# Fitting an antibody to a Pantoea LprI-like domain

This site on the lysozyme inhibitor LprI-like N-terminal domain-containing protein from Pantoea mixes acidic, basic and hydrophobic groups across helices and a loop. An antibody Fv must cover the hydrophobic patches while compensating any polar group it removes from water. Every structure and binding verdict here comes from computation, not measurement.

Target: MKKGIIVFLFFGVLQNYANAQDVCGKAVNDGEVFSCFNSAKQAAEKTLNEEYIAAKNRIAAEYSASPADLQSYTSTLTESQRGWLKYRDGQCNLESFMAEKGTVTYDTLKDKCVARVDLERVEQLKAIPYE

Starting Fv: VH: DVQLQESGPSLVKPSQTLSLTCSVTGDSIGLDYWSWIRKFPGNRLEYMGYVDYDGSTKYNPSLKSRISITRDTSKNQYYLDLNSVTTEDTATYYCANTGRGYWGQGTLVTVSA VL: DIVLTQSPATLSVTPGNSVSLSCRASQSISFALHWYQQKSHESPRLLIKYLSTLQSGIPSRFSGSGSGTDFTLSINSVETEDFGMYFCQQVNEWPLTFGGGTKLEIK

Numbering is sequential along each chain, and heavy and light denote the antibody's chains. Each variant is made from, and compared with, the best design so far, the incumbent.

## Tyrosines around the target loop

Would you expect heavy D32V + Y50F to help engagement? Heavy Asp32 grazes target Tyr106. Heavy Tyr50 lies against target Lys101, hydrogen-bonding to its backbone and to target Glu100.

Result: No, predicted engagement is far poorer, with no reliable docking. Losing the tyrosine hydroxyl may contribute, but neither replacement is isolated.

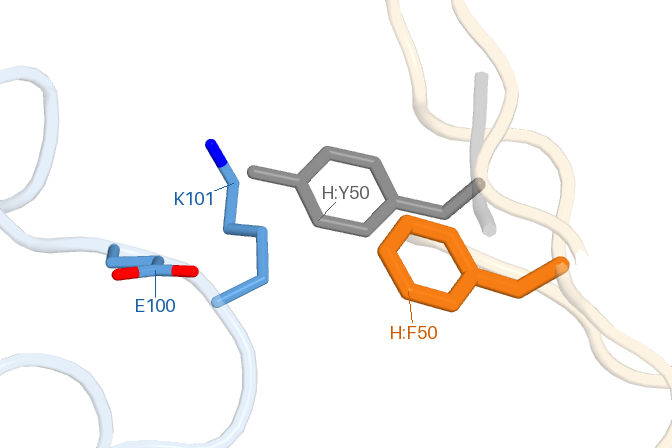
Heavy Y50F beside target Glu100 and Lys101, with old side chains gray, new ones orange and target residues blue throughout the close-ups. Only one of the repeated predictions is pictured each time, with dashes for its possible hydrogen bonds; the description keeps to bonds found in a majority of the models.

How does predicted affinity change with heavy Y53F + D54N and light Y50R? Heavy Tyr53 rests on target Asn93, and heavy Asp54 brushes target Phe97. Light Tyr50 covers target Phe34, Val104 and Asp107, hydrogen-bonding to the last.

Result: Predicted affinity falls steeply, and the placement is uncertain. Arginine could pair with target Asp107 but may replace the ring poorly; the heavy replacements could also be responsible.

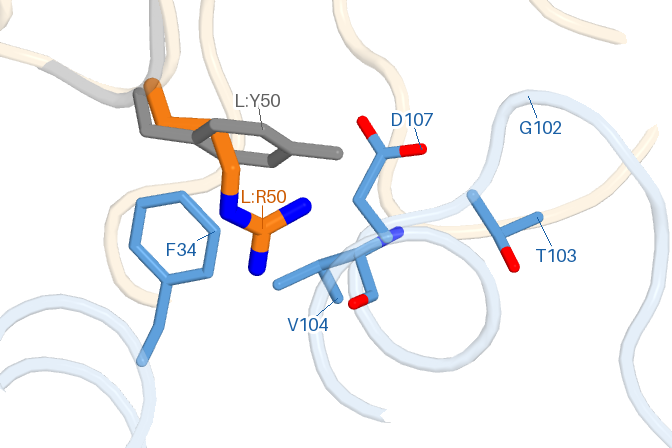
Light Y50R, overlaid on the earlier pose, near target Phe34, Val104 and Asp107.

If I introduce heavy Y33N, does binding go down? Heavy Tyr33 lies across target Lys101, Gly102 and Tyr106.

Result: Yes, predicted binding drops sharply, leaving no trustworthy model of the complex. Small, polar asparagine probably cannot cover the surface that the ring spans.

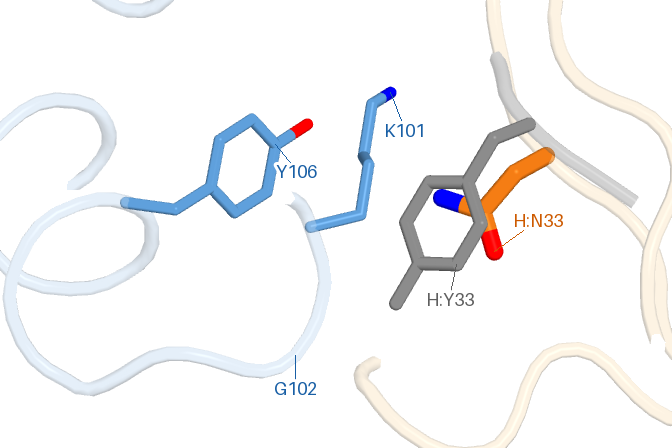
Heavy Y33N with target Lys101, Gly102 and Tyr106.

Is binding worse or better with heavy Y53A, at the tyrosine that meets target Asn93?

Result: Worse, by prediction, and the docking becomes unreliable. Alanine presumably cannot reach far enough to preserve the contact.

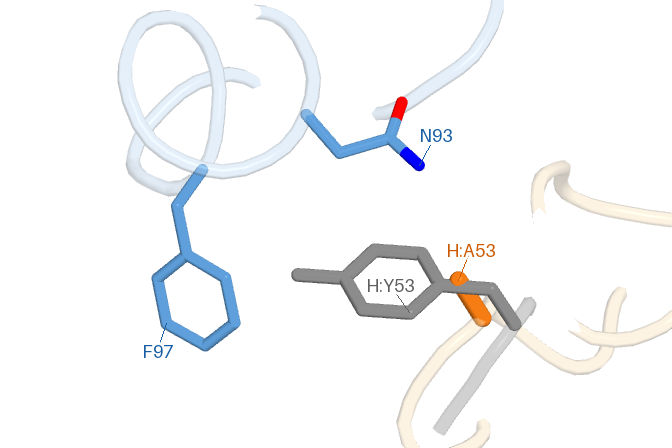
Heavy Y53A with target Asn93 and Phe97.

## Contacts from target Lys101 to Asp107

Is the effect of light A32Y on affinity positive, negative or null? Light Ala32 sits against target Val104.

Result: Negative in the prediction. Tyrosine keeps that contact, but the antibody shifts. Despite new contacts elsewhere, light Val91 loses its backbone hydrogen bond to target Val104, heavy Tyr33 leaves target Gly102, and light Phe31 leaves target Phe34. The ring may be too bulky here.

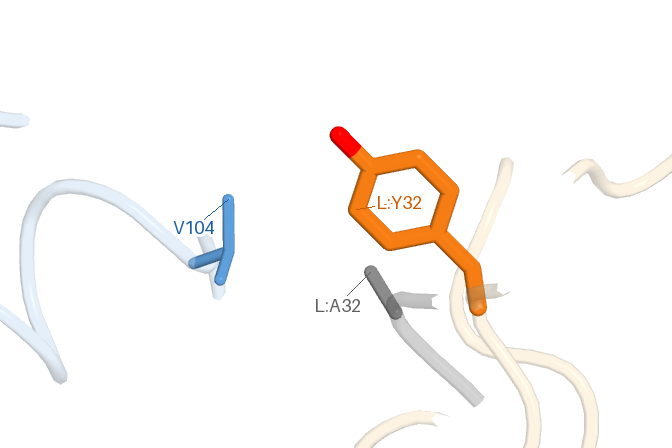
Light A32Y with target Val104.

Before I order heavy D54E and light Y50W, do they hurt binding? Heavy Asp54 skims target Phe97, while light Tyr50 contacts target Phe34 and Val104 and hydrogen-bonds to target Asp107.

Result: Yes, predicted binding suffers, and no dependable arrangement emerges. Tryptophan is larger and lacks the hydroxyl, which may matter, although the longer glutamate cannot be excluded.

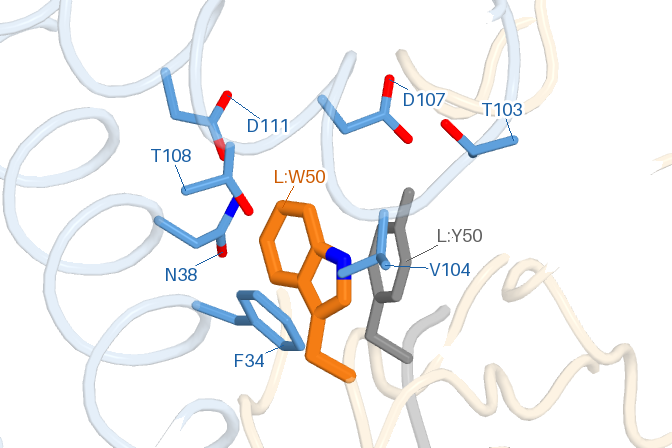
Light Y50W among target residues including Phe34, Val104 and Asp107.

Would you expect heavy Y33W and light N92K to help engagement? Heavy Tyr33 spans target Lys101, Gly102 and Tyr106; light Asn92 only brushes target Thr103 and Val104.

Result: Yes, they are predicted to help, and this variant becomes the incumbent. Heavy Trp33 meets the same partners, perhaps covering them more fully. Light Lys92 grazes target Asp30 and Thr103 and might add electrostatic attraction. Their contributions cannot be separated.

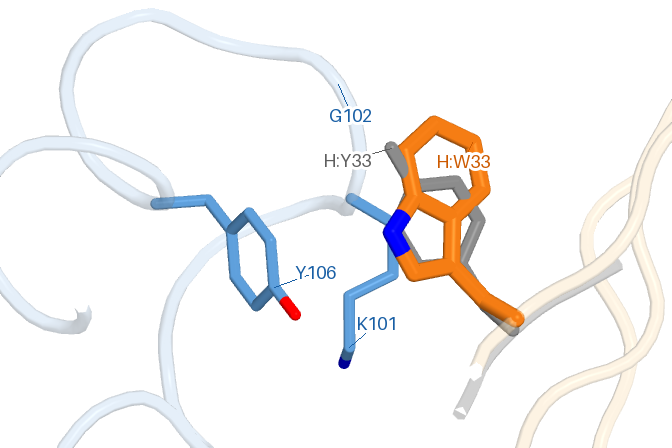
Heavy Y33W with target Lys101, Gly102 and Tyr106.

What happens to predicted affinity with heavy W33R + Y53S? Heavy Trp33 covers target Lys101, Gly102 and Tyr106, and heavy Tyr53 meets target Asn93.

Result: Predicted affinity falls a long way, with no convincing placement. Both rings are gone, and arginine near target Lys101 may add repulsion.

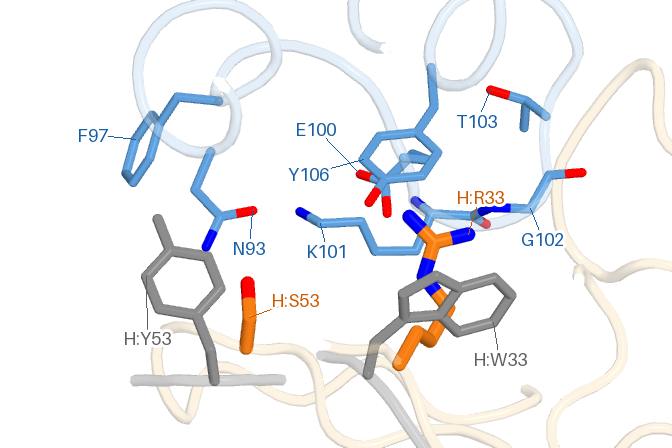
Heavy W33R + Y53S, overlaid on the earlier pose, near target Asn93, Lys101 and Tyr106.

## The light chain around target Phe34 and Val104

If I introduce light F31S + Y50K, does binding go down? Light Phe31 touches target Asp30, Gly31, Phe34 and Val104. Light Tyr50 shares the last two and hydrogen-bonds to target Asp107.

Result: Yes, predicted binding drops heavily, and the model cannot settle on a complex. Serine and lysine probably cover this hydrophobic patch poorly.

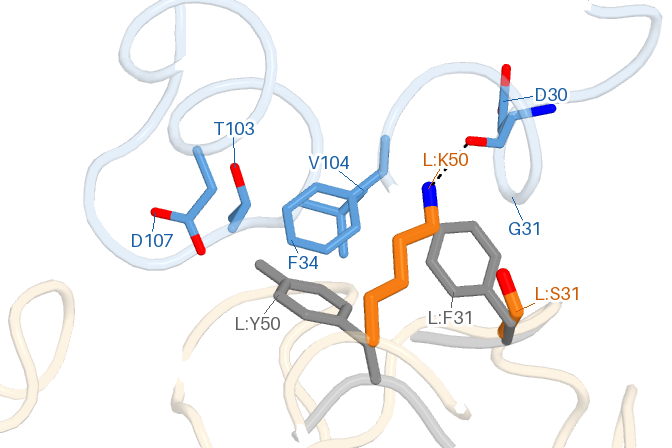
Light F31S + Y50K near target Asp30, Phe34, Val104 and Asp107.

Is binding worse or better with heavy R100K and light A32D? Heavy Arg100 has no persistent target contact; light Ala32 adjoins target Val104.

Result: Better in the model, making this the incumbent. Heavy Lys100 also lacks steady contact, and light Asp32 only grazes target Val104. As the antibody shifts, light Tyr50 gains a hydrogen bond to the target Gly102 backbone, and light Lys49 replaces light Phe31 against target Phe34. Heavy Tyr50 loses its bond to the target Lys101 backbone, and heavy Asp27 approaches the like-charged target Asp89. These mixed changes do not clearly explain the gain.

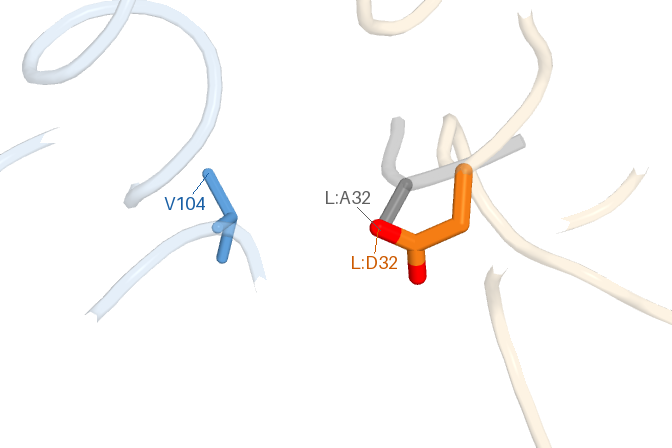
Light A32D with target Val104.

Is the effect of light F31A + Y50R positive, negative or null? Light Phe31 now contacts target Asp30, Gly31 and Val104. Light Tyr50 rests against target Phe34 and hydrogen-bonds to target Asp107 and the backbone of target Gly102, Thr103 and Val104.

Result: Negative for predicted affinity. Light Ala31 loses steady contact, while light Arg50 touches target Phe34 and Val104 without those hydrogen bonds. New bonds elsewhere, including heavy Trp33 to target Tyr106, apparently do not compensate.

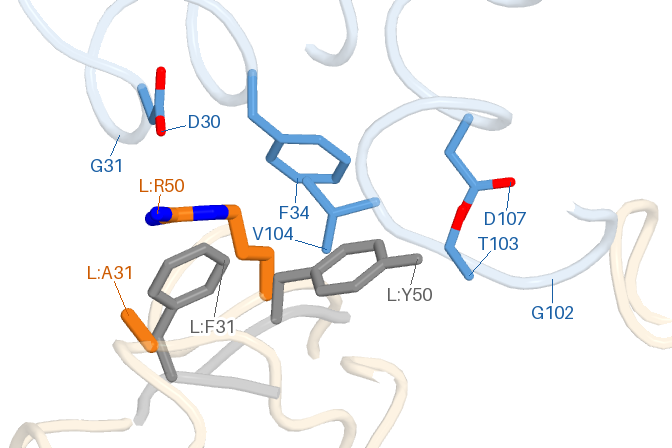
Light F31A + Y50R near target Phe34, Val104 and Asp107.

## Heavy CDR1 and light CDR3

Before I order heavy S28D, does it hurt binding? Heavy Ser28 makes no lasting target contact.

Result: No, it is predicted to help and becomes the incumbent. Heavy Asp28 forms a salt bridge with target Lys86, the likely source of the gain.

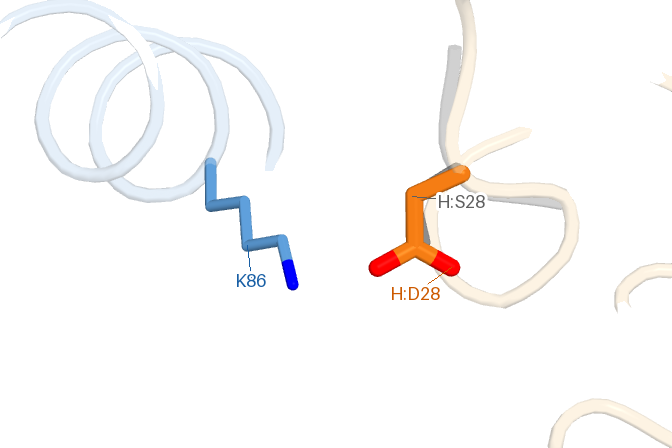
Heavy S28D with target Lys86.

Would you expect light S30D + L33V + L96H to help engagement? None of the old residues steadily touches the target in the incumbent.

Result: Yes, modelled engagement improves, and all three carry forward. Light His96 reaches target Gly102, while light Asp30 and Val33 make no steady contact. Histidine may suit the exposed backbone there, but indirect effects from its companions remain possible.

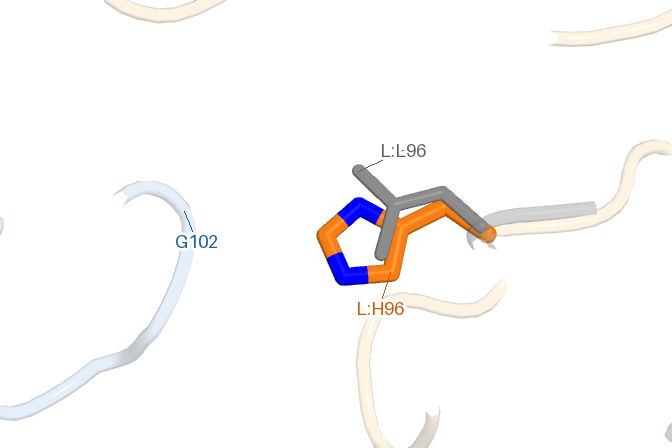
Light L96H with target Gly102.

How does predicted affinity respond to heavy L31K? Heavy Leu31 lies against target Lys86 and Asp89, and its backbone hydrogen-bonds to target Asn93.

Result: Predicted affinity falls sharply, with no credible docking. Although target Asp89 offers an opposite charge, lysine may be repelled by target Lys86 or be costly to bury.

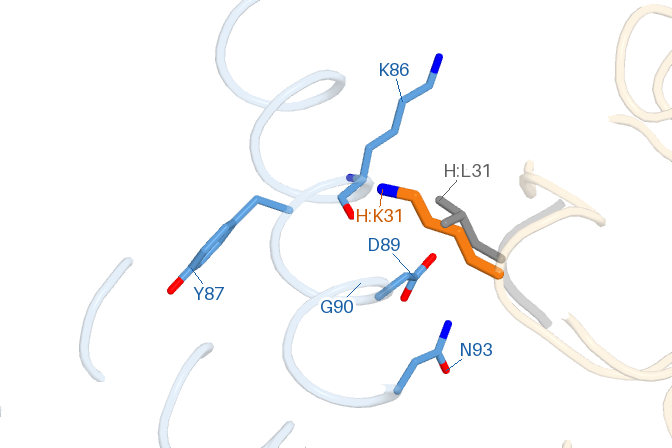
Heavy L31K, overlaid on the earlier pose, near target Lys86, Asp89 and Asn93.

If I introduce heavy L31F and light S56P + H96R, does binding go down? Heavy Leu31 meets target Lys86, Asp89 and Asn93; light Ser56 touches target Gln42, and light His96 touches target Gly102.

Result: No, predicted binding holds roughly steady, so the incumbent stays. Heavy Phe31 keeps those contacts and adds target Gly90. Light Arg96 forms a salt bridge with target Glu100 and hydrogen-bonds to the target Lys101 and Gly102 backbone. Light Pro56 still touches target Gln42, but light Leu54 loses its backbone hydrogen bond to that residue. Gains and losses may cancel.

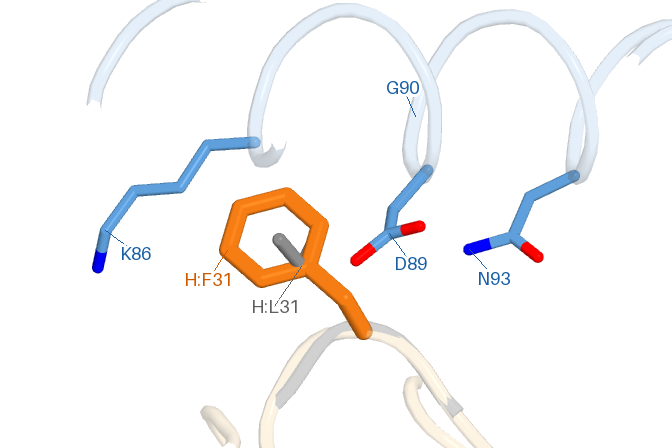
Heavy L31F with target Lys86, Asp89, Gly90 and Asn93.

## What the site wants

The best design carries heavy S28D + Y33W + R100K and light S30D + A32D + L33V + N92K + L96H. Its interface is confidently modelled, and it is predicted to bind far better than the starting Fv.

Final Fv: VH: DVQLQESGPSLVKPSQTLSLTCSVTGDDIGLDWWSWIRKFPGNRLEYMGYVDYDGSTKYNPSLKSRISITRDTSKNQYYLDLNSVTTEDTATYYCANTGKGYWGQGTLVTVSA VL: DIVLTQSPATLSVTPGNSVSLSCRASQSIDFDVHWYQQKSHESPRLLIKYLSTLQSGIPSRFSGSGSGTDFTLSINSVETEDFGMYFCQQVKEWPHTFGGGTKLEIK

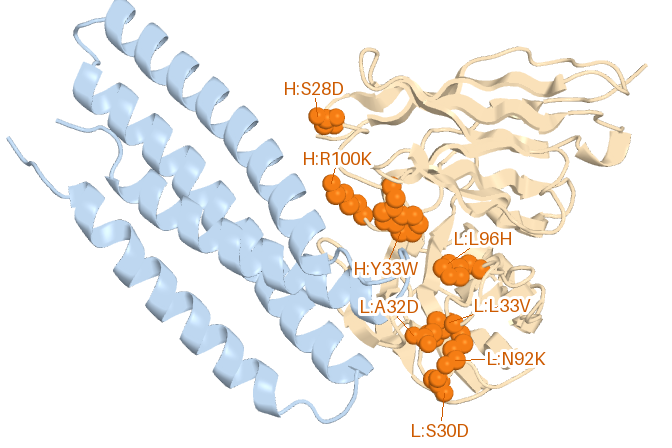
The final complex, with target pale blue, antibody pale orange and side chains differing from the start as orange spheres.

The predictions favor aromatic coverage of the target loop and its neighbors: tryptophan or tyrosine at heavy 33 over target Lys101, Gly102 and Tyr106, and tyrosine at heavy 53 against target Asn93. They also favor keeping heavy Tyr50, light Phe31 and light Tyr50, although these change only alongside other replacements. Light Tyr50 combines hydrophobic contact with hydrogen bonds to the target loop backbone and target Asp107.

Heavy 31 appears to need a hydrophobic side chain. Around these contacts, the model pairs heavy Asp52 with target Lys101, heavy Lys58 with target Glu100, and light Lys49 with target Asp107. Aspartate is favored at heavy 28, though its salt bridge to target Lys86 is not among the final model's main contacts.

The predictions discourage lysine at heavy 31, a bulky ring at light 32, and trading the contacting aromatics for small or positively charged side chains.